Substitutions in an antibody against a CdiI immunity protein

The starting design was an antibody Fv modelled against a CdiI immunity protein domain-containing protein from an unclassified Amycolatopsis. It sat across a mostly helical surface, with both chains making contact. All structures and effects described here were computed by a prediction model and may not reflect real binding.

Target sequence: MPMSRHFEDFLTAYCAAEEDLTDTAKILRQHPDSELAQRVRAEIDTVISDRLLTLDDARRLMSRTFRTPAEAAEWLAARRVEWFGP

Starting design, with each chain numbered sequentially: VH: EVKLVESGGGLGQPGGSLRLSCATSGFKNKRAPMNWARQPPGKALEWLGFIRHKNLGGTTEYSASVKGRFTISRDNSQGILYLQMNTLRAEDSATYYCARDFFGPLAYWGQGTSVTVSS VL: DVLMTQTPLSLPVSLGDQASISCRFSQSVLDSNGNNFVEWYLQKSGQSPKLLIYKVPPGDSGVPDRFSGSGSGTDFTLKISRVEAEDLGVYYCFQDLHVPYTFGGGTKLEIK

Modelled complex:
């Protein structure tokens, strides 16, 4: 299953290389019951475990370059911990 | 501090055209999808469409009521959203709003701009 | 397109009453990740719609605890346990899973 359009829009709007990811983390931690936070939390585990963030999507959506799909998933897993805790 | 301001409303003629603008400011993220909605006087809200960021292909979707007649476009350098309204009809008379997400879908709305299409 | 029935269209109340607003969709708005893509908006007279956000962090604006949402899939309810004057206006449900997105027809919460 590909990433949802909502998750792609989240990556583009909040996680692009030119964005300040500390601001993204603040928004998600300060508004944990928001629709944004709930949707990201619910989908992110599947995106990580199923390696749905491809190298092409990382570059296209976020302007980020990874060497392998595992690197992209590891990057996203680190963000998940930062945003939502272990 | 975050702000959306619609403009360009006014009186239109059936079969004519109008172009609405929505200026955005104060948003940290600049890549969120942008939406148009409308509300005819005394009637329910109606979602009209969205446009996604260019990195997602600049893709648009429309409600059936306006598909083929209205076009959403976006000037990312100026942070301006547009609604090109062609083939105007009397039922297009409404207050038009732009909206975008922040903590949820359509979390921020402008104050609206009025369009009246004379019959 | 997802069809949506919002009931009632008009809900006259006395202050302090419980109010209940229902929204039913022709298709499920529950996605495979367990999210229901339904939101509620309140539009007060002369104003733009406002997204209702529950249980926000301290120091932020949010909806009072007397608002609660429930439901899953196709049937959803917004309840107000004790209506106050600032709760009056038109409530809309909205779905954003299926394109085109759709608003309900609205429920006017008004004094008897």
């Amino acid at each position: 299953m590909p990433m949802s359009r909502h998750f792609e829009d989240f990556l583009t709007a909040y996680c692009a290389a030119e964005e300040d990811l500390t601001d993204t983390a603040k928004i998600l931690r300060q508004h944990p019951d928001s629709e944004l936070a709930q949707r990201v939390r619910a989908e992110i585990d599947t995106v990580i475990s199923d390696r749905l963030l491809t190298l092409d999507d990382a570059r296209r959506l976020m302007s980020r370059t990874f060497r392998t799909p595992a690197e992209a998933a590891e990057w996203l897993a680190a963000r998940r911990v930062e945003w939502f805790g272990p | 501090e975050v702000k959306l301001v619609e403009s360009g409303g006014g009186l239109g003629q059936p079969g004519g055209s109008l172009r609405l603008s929505c200026a955005t400011s104060g948003f940290k993220n600049k890549r969120a999808p942008m939406n148009w909605a409308r509300q005819p006087p005394g009637k329910a809200l109606e979602w009209l469409g969205f446009i996604r960021h260019k990195n997602l292909g600049g893709t648009t979707e429309y409600s059936a009521s306006v598909k083929g007649r209205f076009t959403i476009s976006r000037d990312n350098s100026q942070g301006i959203l547009y609604l090109q309204m062609n083939t105007l009809r009397a039922e297009d008379s409404a207050t038009y709003y732009c909206a975008r997400d922040f903590f949820g879908p359509l979390a921020y709305w402008g104050q609206g701009t009025s369009v009246t299409v004379s019959s | 397109d997802v069809l949506m029935t919002q009931t009632p269209l008009s809900l006259p109340v006395s202050l302090g009453d419980q109010a209940s607003i229902s929204c039913r969709f022709s298709q499920s708005v529950l996605d495979s990740n367990g999210n229901n893509f339904v939101e509620w908006y309140l539009q007060k007279s002369g104003q733009s719609p406002k997204l209702l956000i529950y249980k926000v962090p301290p120091g932020d604006s949010g909806v009072p605890d007397r608002f609660s949402g429930s439901g899953s899939g196709t049937d959803f309810t917004l309840k107000i346990s004790r209506v106050e004057a600032e709760d009056l206006g038109v409530y809309y449900c909205f779905q954003d899973l299926h394109v085109p997105y759709t608003f309900g027809g609205g429920t006017k919460l008004e004094i008897k």

Heavy-chain CDR-H1 lay over the target's Thr12 to Glu18, while CDR-H2 covered its Arg5, Glu8 and Asp9. CDR-H3 reached toward the target's Tyr14, Glu35 and Leu36, and the light chain gathered around its His6 and Arg39. Each mutant was compared with the baseline, the best design up to that point.

The model suggested that heavy-chain Asp101→Glu + Pro105→Met left affinity higher than before. In CDR-H3, Met105 kept the proline's packing on the target's Glu35 and Arg39 and added Leu36, a natural partner for a flexible, nonpolar side chain. Heavy-chain Asp101 had only grazed the target's Tyr14, and Glu101 lay near its similarly charged Asp9. Heavy-chain Phe103 also moved off the target's Ile27 and His31. Neither substitution could be credited alone, and the pair became the baseline.

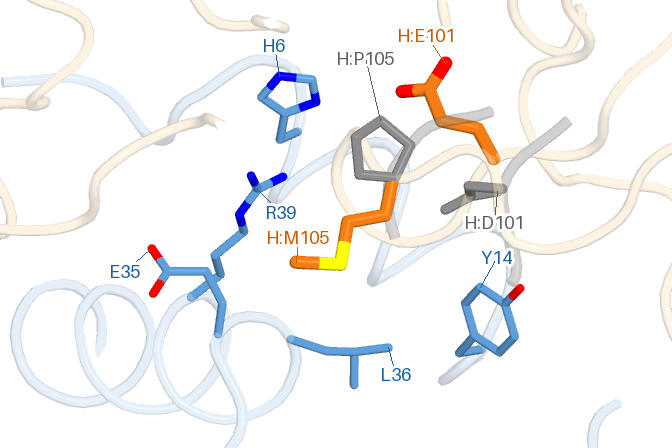
Heavy-chain Asp101→Glu + Pro105→Met, with old side chains in gray, new ones in orange, and target residues including Tyr14, Glu35, Leu36 and Arg39 in blue. Dashes in these pictures mark polar contacts in a single prediction; the description keeps to bonds found in a majority of the models.

At a quick pass, light-chain Val38→Trp seemed binding-neutral in the prediction. This CDR-L1 valine had been at the margin of the target's Glu35 and Arg39. The mutant hydrogen-bonded to that arginine through its backbone, so the large ring found no evident job, and the valine stayed.

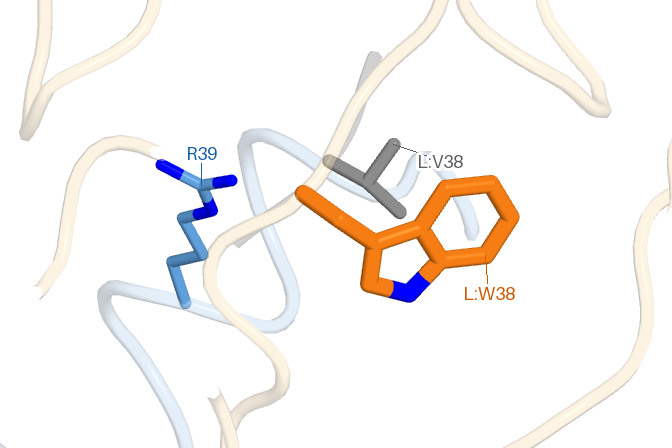
Light-chain Val38→Trp with the target's Arg39.

With light-chain Asn33→Asp + Lys55→Arg installed, the antibody was predicted to be an inferior binder. In CDR-L1, Asn33 had packed on the target's Ala42 and Glu43 and hydrogen-bonded to its Thr46. Aspartate lost that bond and put a negative charge beside the glutamate. In CDR-L2, Arg55 did not maintain the lysine's contact with the target's Asp33. Either change could have been responsible, and both were dropped.

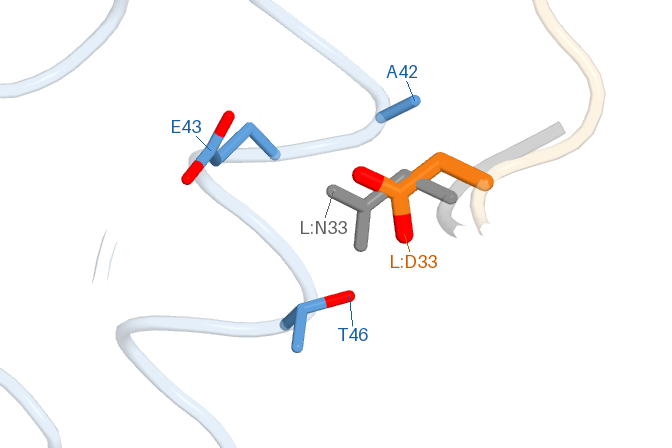
Light-chain Asn33→Asp with the target's Ala42, Glu43 and Thr46.

For heavy-chain Leu56→Lys, the computed verdict was strongly destabilizing for binding. This CDR-H2 leucine had rested on the target's Glu8, Asp9, Thr12 and Leu61, and the mutant could not be placed reliably. Nearby acids might seem to invite a lysine, but the site probably depended on leucine's compact, nonpolar fit. Leucine was retained.

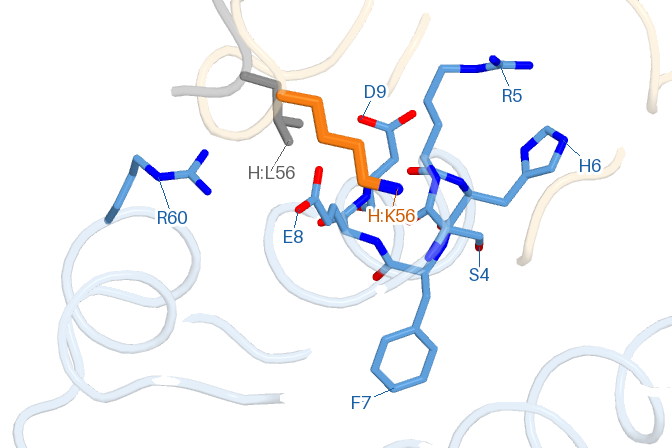
Heavy-chain Leu56→Lys laid onto the baseline's pose, with target residues including Glu8, Asp9 and Arg60.

The light-chain Asn35→Phe mutant showed reduced predicted binding and was discarded. The CDR-L1 asparagine had packed on the target's Arg39 and hydrogen-bonded to its backbone. Phenylalanine spread over the target's Gln38, Arg39 and Ala42 but could not make that bond. The broader packing apparently failed to repay this loss and others, including a distant salt bridge from heavy-chain Lys28 to the target's Asp23.

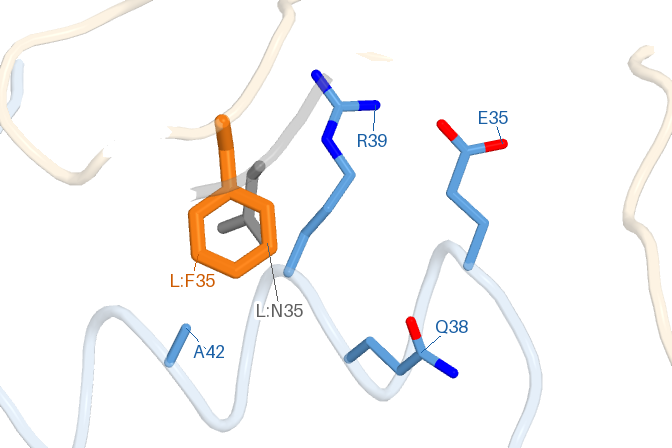
Light-chain Asn35→Phe with the target's Glu35, Gln38, Arg39 and Ala42.

The model put affinity after light-chain Phe37→Leu about where it had been. The CDR-L1 ring had touched the target's His6 and Arg39, whereas leucine reached only the arginine. New hydrogen bonds, from light-chain Asn33 to the target's Glu43 and light-chain Asp96 to its His6, may have compensated. The baseline stood.

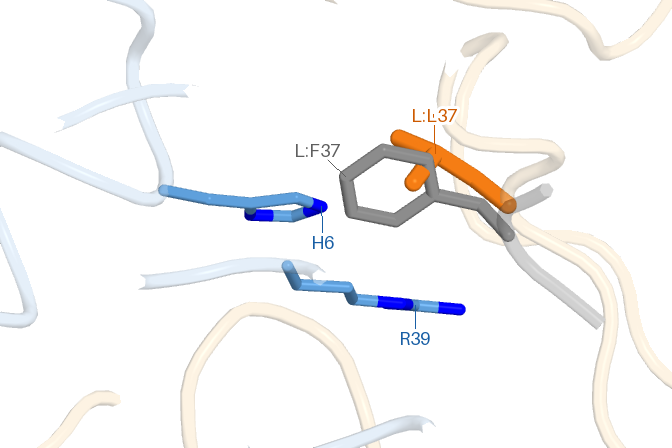
Light-chain Phe37→Leu with the target's His6 and Arg39.

Heavy-chain Phe103→Tyr looked neutral for predicted binding. In the baseline, this CDR-H3 ring now sat among the target's His6, Phe7, Phe10, Arg39 and Val40, with a backbone hydrogen bond to the arginine. Tyrosine preserved all of that, and added a hydrogen bond to the target's Glu43. The pocket seemed to accept a hydroxyl without rewarding it, so phenylalanine remained.

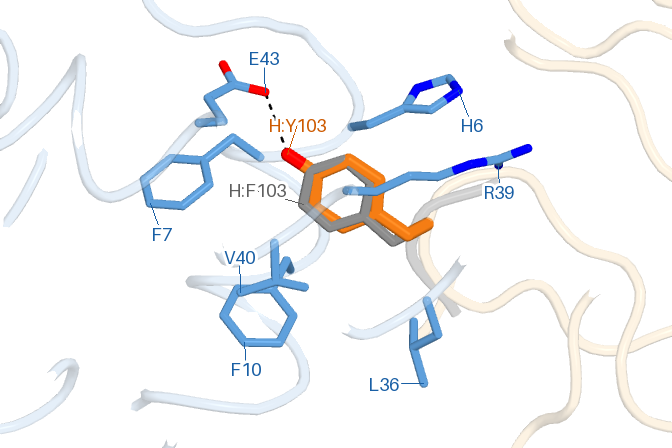
Heavy-chain Phe103→Tyr with target residues including His6, Phe7, Phe10 and Glu43.

With heavy-chain Phe103→Leu in place, the model expected a far inferior binder. Leucine kept the backbone bond and the packing on the target's Phe10 and Val40, but no longer packed on its His6, Phe7 or Arg39. Taken with the tyrosine result, this suggested that the pocket needed the size and flat face of an aromatic ring. The mutant was set aside.

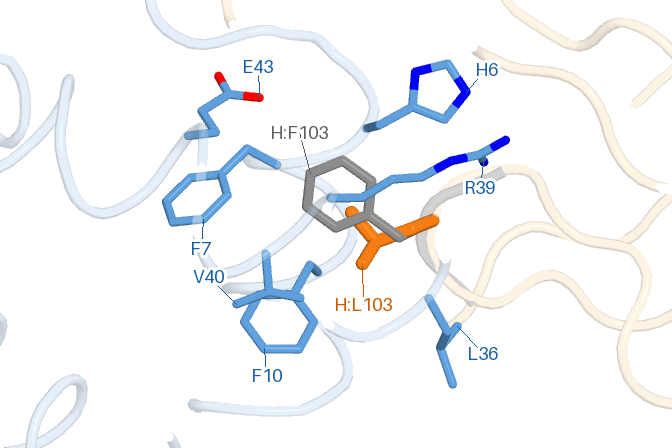
Heavy-chain Phe103→Leu with target residues including His6, Phe7, Phe10 and Val40.

Heavy-chain Phe102→Asp was judged stabilizing for binding in the model and became the baseline. The CDR-H3 phenylalanine had packed on the target's Phe10, Tyr14, Ile27, Leu28 and Leu36. Aspartate kept only Tyr14 and Leu36, but hydrogen-bonded to the tyrosine. Meanwhile, heavy-chain Phe103 gained the target's Leu36, and heavy-chain Arg31 formed a salt bridge with its Glu19. Losing so much nonpolar contact usually costs something, so the smaller residue may have let the loops seat better.

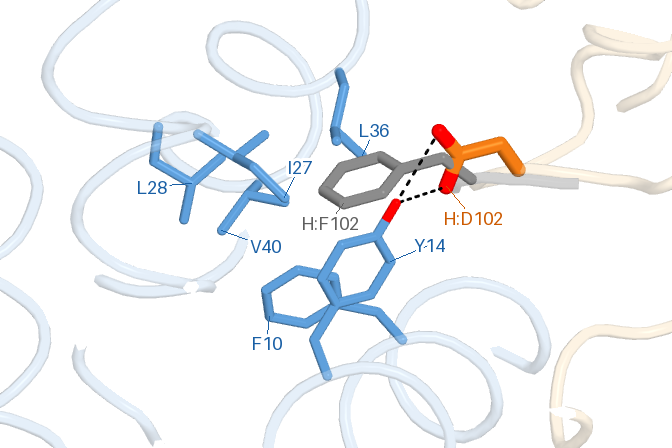
Heavy-chain Phe102→Asp with target residues including Phe10, Tyr14, Ile27 and Leu36.

The mutant carrying heavy-chain Arg31→Glu + light-chain Pro57→Thr showed sharply reduced binding in the prediction. The CDR-H1 arginine had bonded to the backbone of the target's Thr12 and paired with its Glu19. Glutamate lost both interactions and faced the target's negative Glu18 and Glu19. In CDR-L2, threonine replaced proline's packing on the target's His31 with a backbone hydrogen bond. Charge reversal was the likelier cause, though it was not tested alone, and neither substitution was kept.

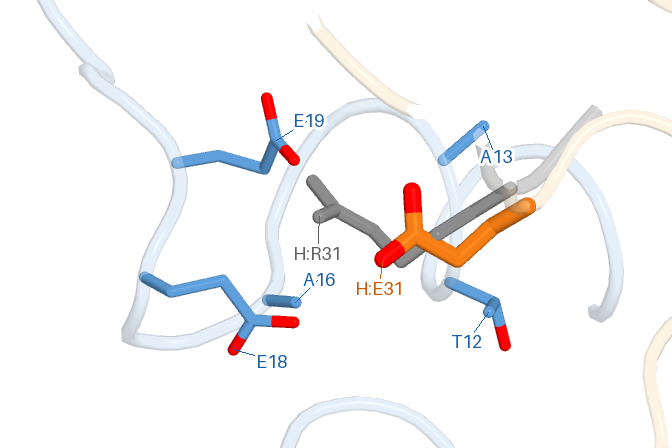
Heavy-chain Arg31→Glu with target residues including Thr12, Glu18 and Glu19.

According to the model, heavy-chain Leu56→Tyr + Gly104→Ala left affinity far lower than before. No dependable pose emerged. Tyrosine may have been too bulky for the leucine's seat by the target's Thr12 and Leu61, consistent with a need for a close fit there. Alanine could also have strained CDR-H3, where the glycine's backbone had hydrogen-bonded to the target's His6. The pair was abandoned with those explanations unresolved.

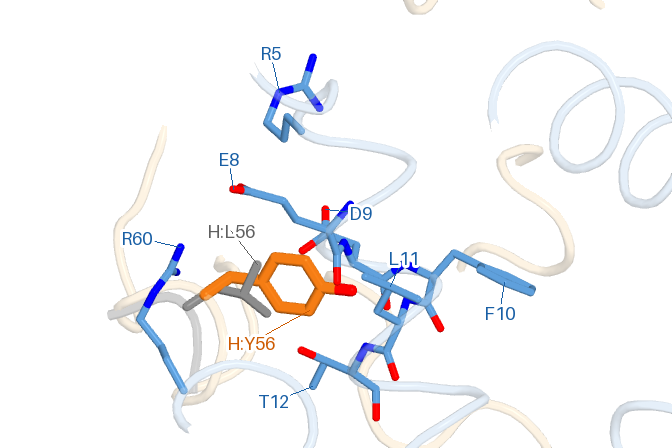
Heavy-chain Leu56→Tyr laid onto the baseline's pose, with target residues including Glu8, Asp9 and Thr12.

Light-chain Val56→His seemed to make little difference to modelled binding. Both side chains only brushed the target's Ser34, suggesting that this CDR-L2 position was too peripheral for the change to matter. The baseline kept its valine.

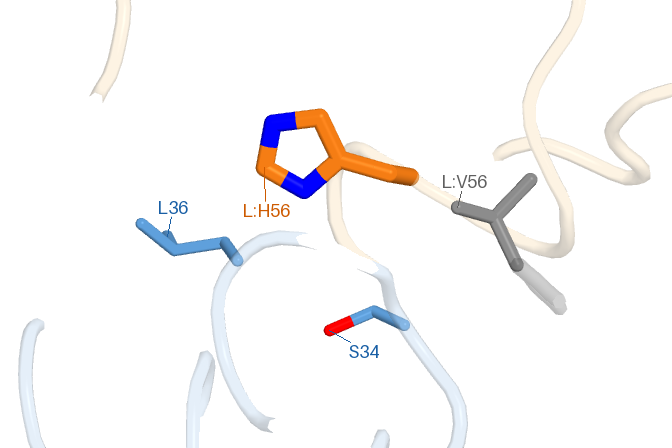
Light-chain Val56→His with the target's Ser34 and Leu36, the old binder laid onto the new pose.

With heavy-chain Lys28→Asn + light-chain Leu97→Gln installed, the antibody was expected to be an equivalent binder. In CDR-H1, asparagine gave up the lysine's salt bridge with the target's Asp23 and packed on its Ala13 instead. In CDR-L3, glutamine made as little contact with the target's Arg5 as leucine had. The salt bridge therefore looked dispensable in this pairing, which was not carried forward.

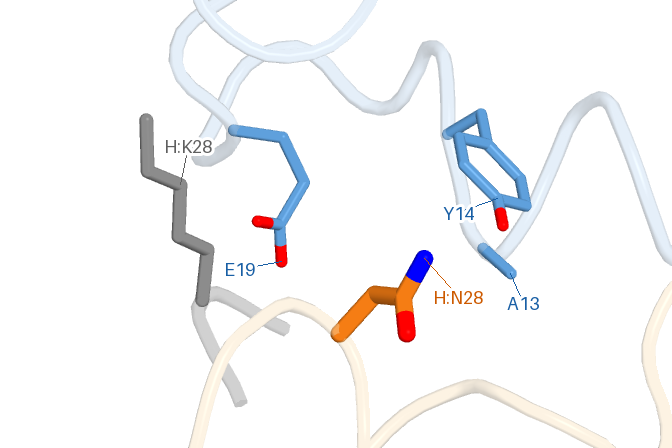
Heavy-chain Lys28→Asn with the target's Ala13, Tyr14 and Glu19, the old binder laid onto the new pose.

The predicted verdict on heavy-chain Met105→Lys was severely destabilizing for binding. Methionine had lain against the target's Glu35, Leu36 and Arg39, and the model found no convincing placement for the mutant. Despite the nearby glutamate, a positive charge beside the leucine and arginine was probably a poor match for a site that had accepted nonpolar proline and methionine. Methionine stayed.

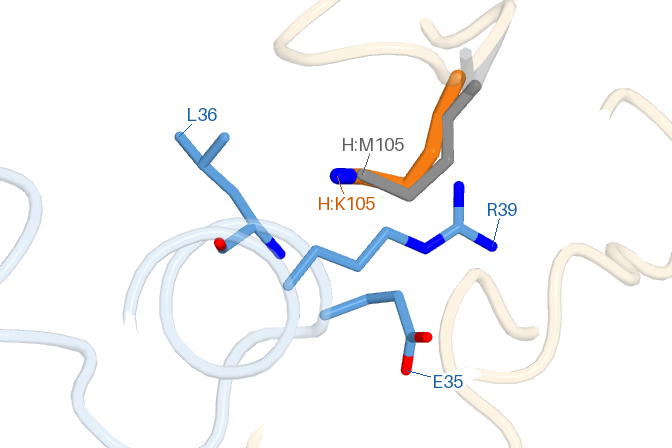
Heavy-chain Met105→Lys laid onto the baseline's pose, with the target's Glu35, Leu36 and Arg39.

The light-chain Asp96→Ser mutant showed improved predicted binding and became the baseline. Serine kept this CDR-L3 position's backbone hydrogen bond to the target's His6 but gave up a salt bridge with its Arg39. Farther away, heavy-chain Arg31 gained packing on the target's Ala16 and Glu18. The contacts did not clearly explain the gain, although light-chain Glu39 still paired with the target's Arg39, perhaps making the aspartate redundant.

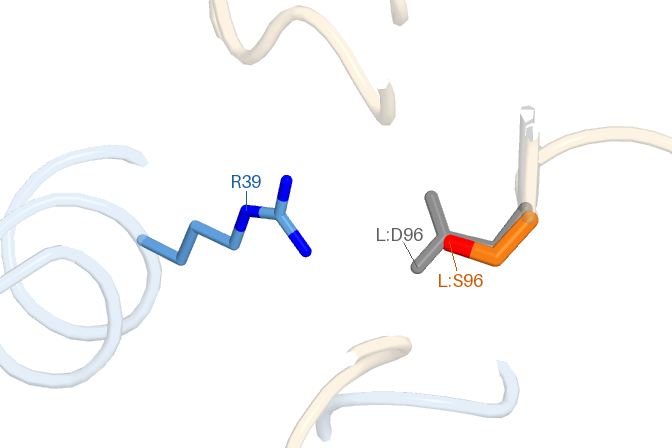
Light-chain Asp96→Ser with the target's Arg39.

On this baseline, the model suggested that heavy-chain Phe103→Tyr again left affinity about where it was. Tyrosine reproduced the ring's packing, now including the target's Leu36, and again hydrogen-bonded to its Glu43. The ring still appeared to matter more than the hydroxyl, and phenylalanine was retained.

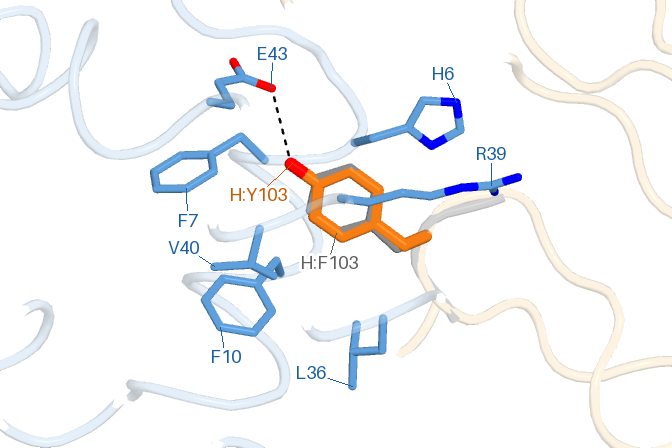
Heavy-chain Phe103→Tyr with target residues including Phe7, Phe10, Leu36 and Glu43.

The best design combined heavy-chain Asp101→Glu + Phe102→Asp + Pro105→Met with light-chain Asp96→Ser. It was predicted to bind far better than the starting design, with a confidently modelled interface.

Final design: VH: EVKLVESGGGLGQPGGSLRLSCATSGFKNKRAPMNWARQPPGKALEWLGFIRHKNLGGTTEYSASVKGRFTISRDNSQGILYLQMNTLRAEDSATYYCAREDFGMLAYWGQGTSVTVSS VL: DVLMTQTPLSLPVSLGDQASISCRFSQSVLDSNGNNFVEWYLQKSGQSPKLLIYKVPPGDSGVPDRFSGSGSGTDFTLKISRVEAEDLGVYYCFQSLHVPYTFGGGTKLEIK

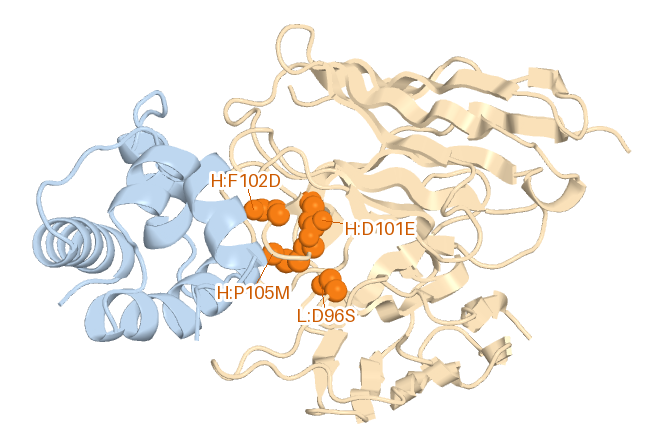
The final complex, with the target in pale blue, the binder in pale orange and side chains that differ from the start as orange spheres.

For this target, the predictions favored an aromatic ring at heavy-chain 103, filling the pocket around the target's His6, Phe7, Phe10 and Val40. Beside it, they preferred aspartate at heavy-chain 102, bonded to the target's Tyr14, and supported nonpolar methionine at heavy-chain 105 against its Leu36. They also favored keeping leucine at heavy-chain 56 and, less certainly, arginine at heavy-chain 31 facing the target's Glu18 and Glu19. On the light chain, small polar residues suited the area around the target's Arg39: asparagine at 35 and serine at 96.

The clearest things to avoid in the model were lysine at heavy-chain 56 or 105, leucine at heavy-chain 103 and phenylalanine at light-chain 35. Acids facing the target's Glu18, Glu19 or Glu43 were also suspect, though that evidence came from paired substitutions.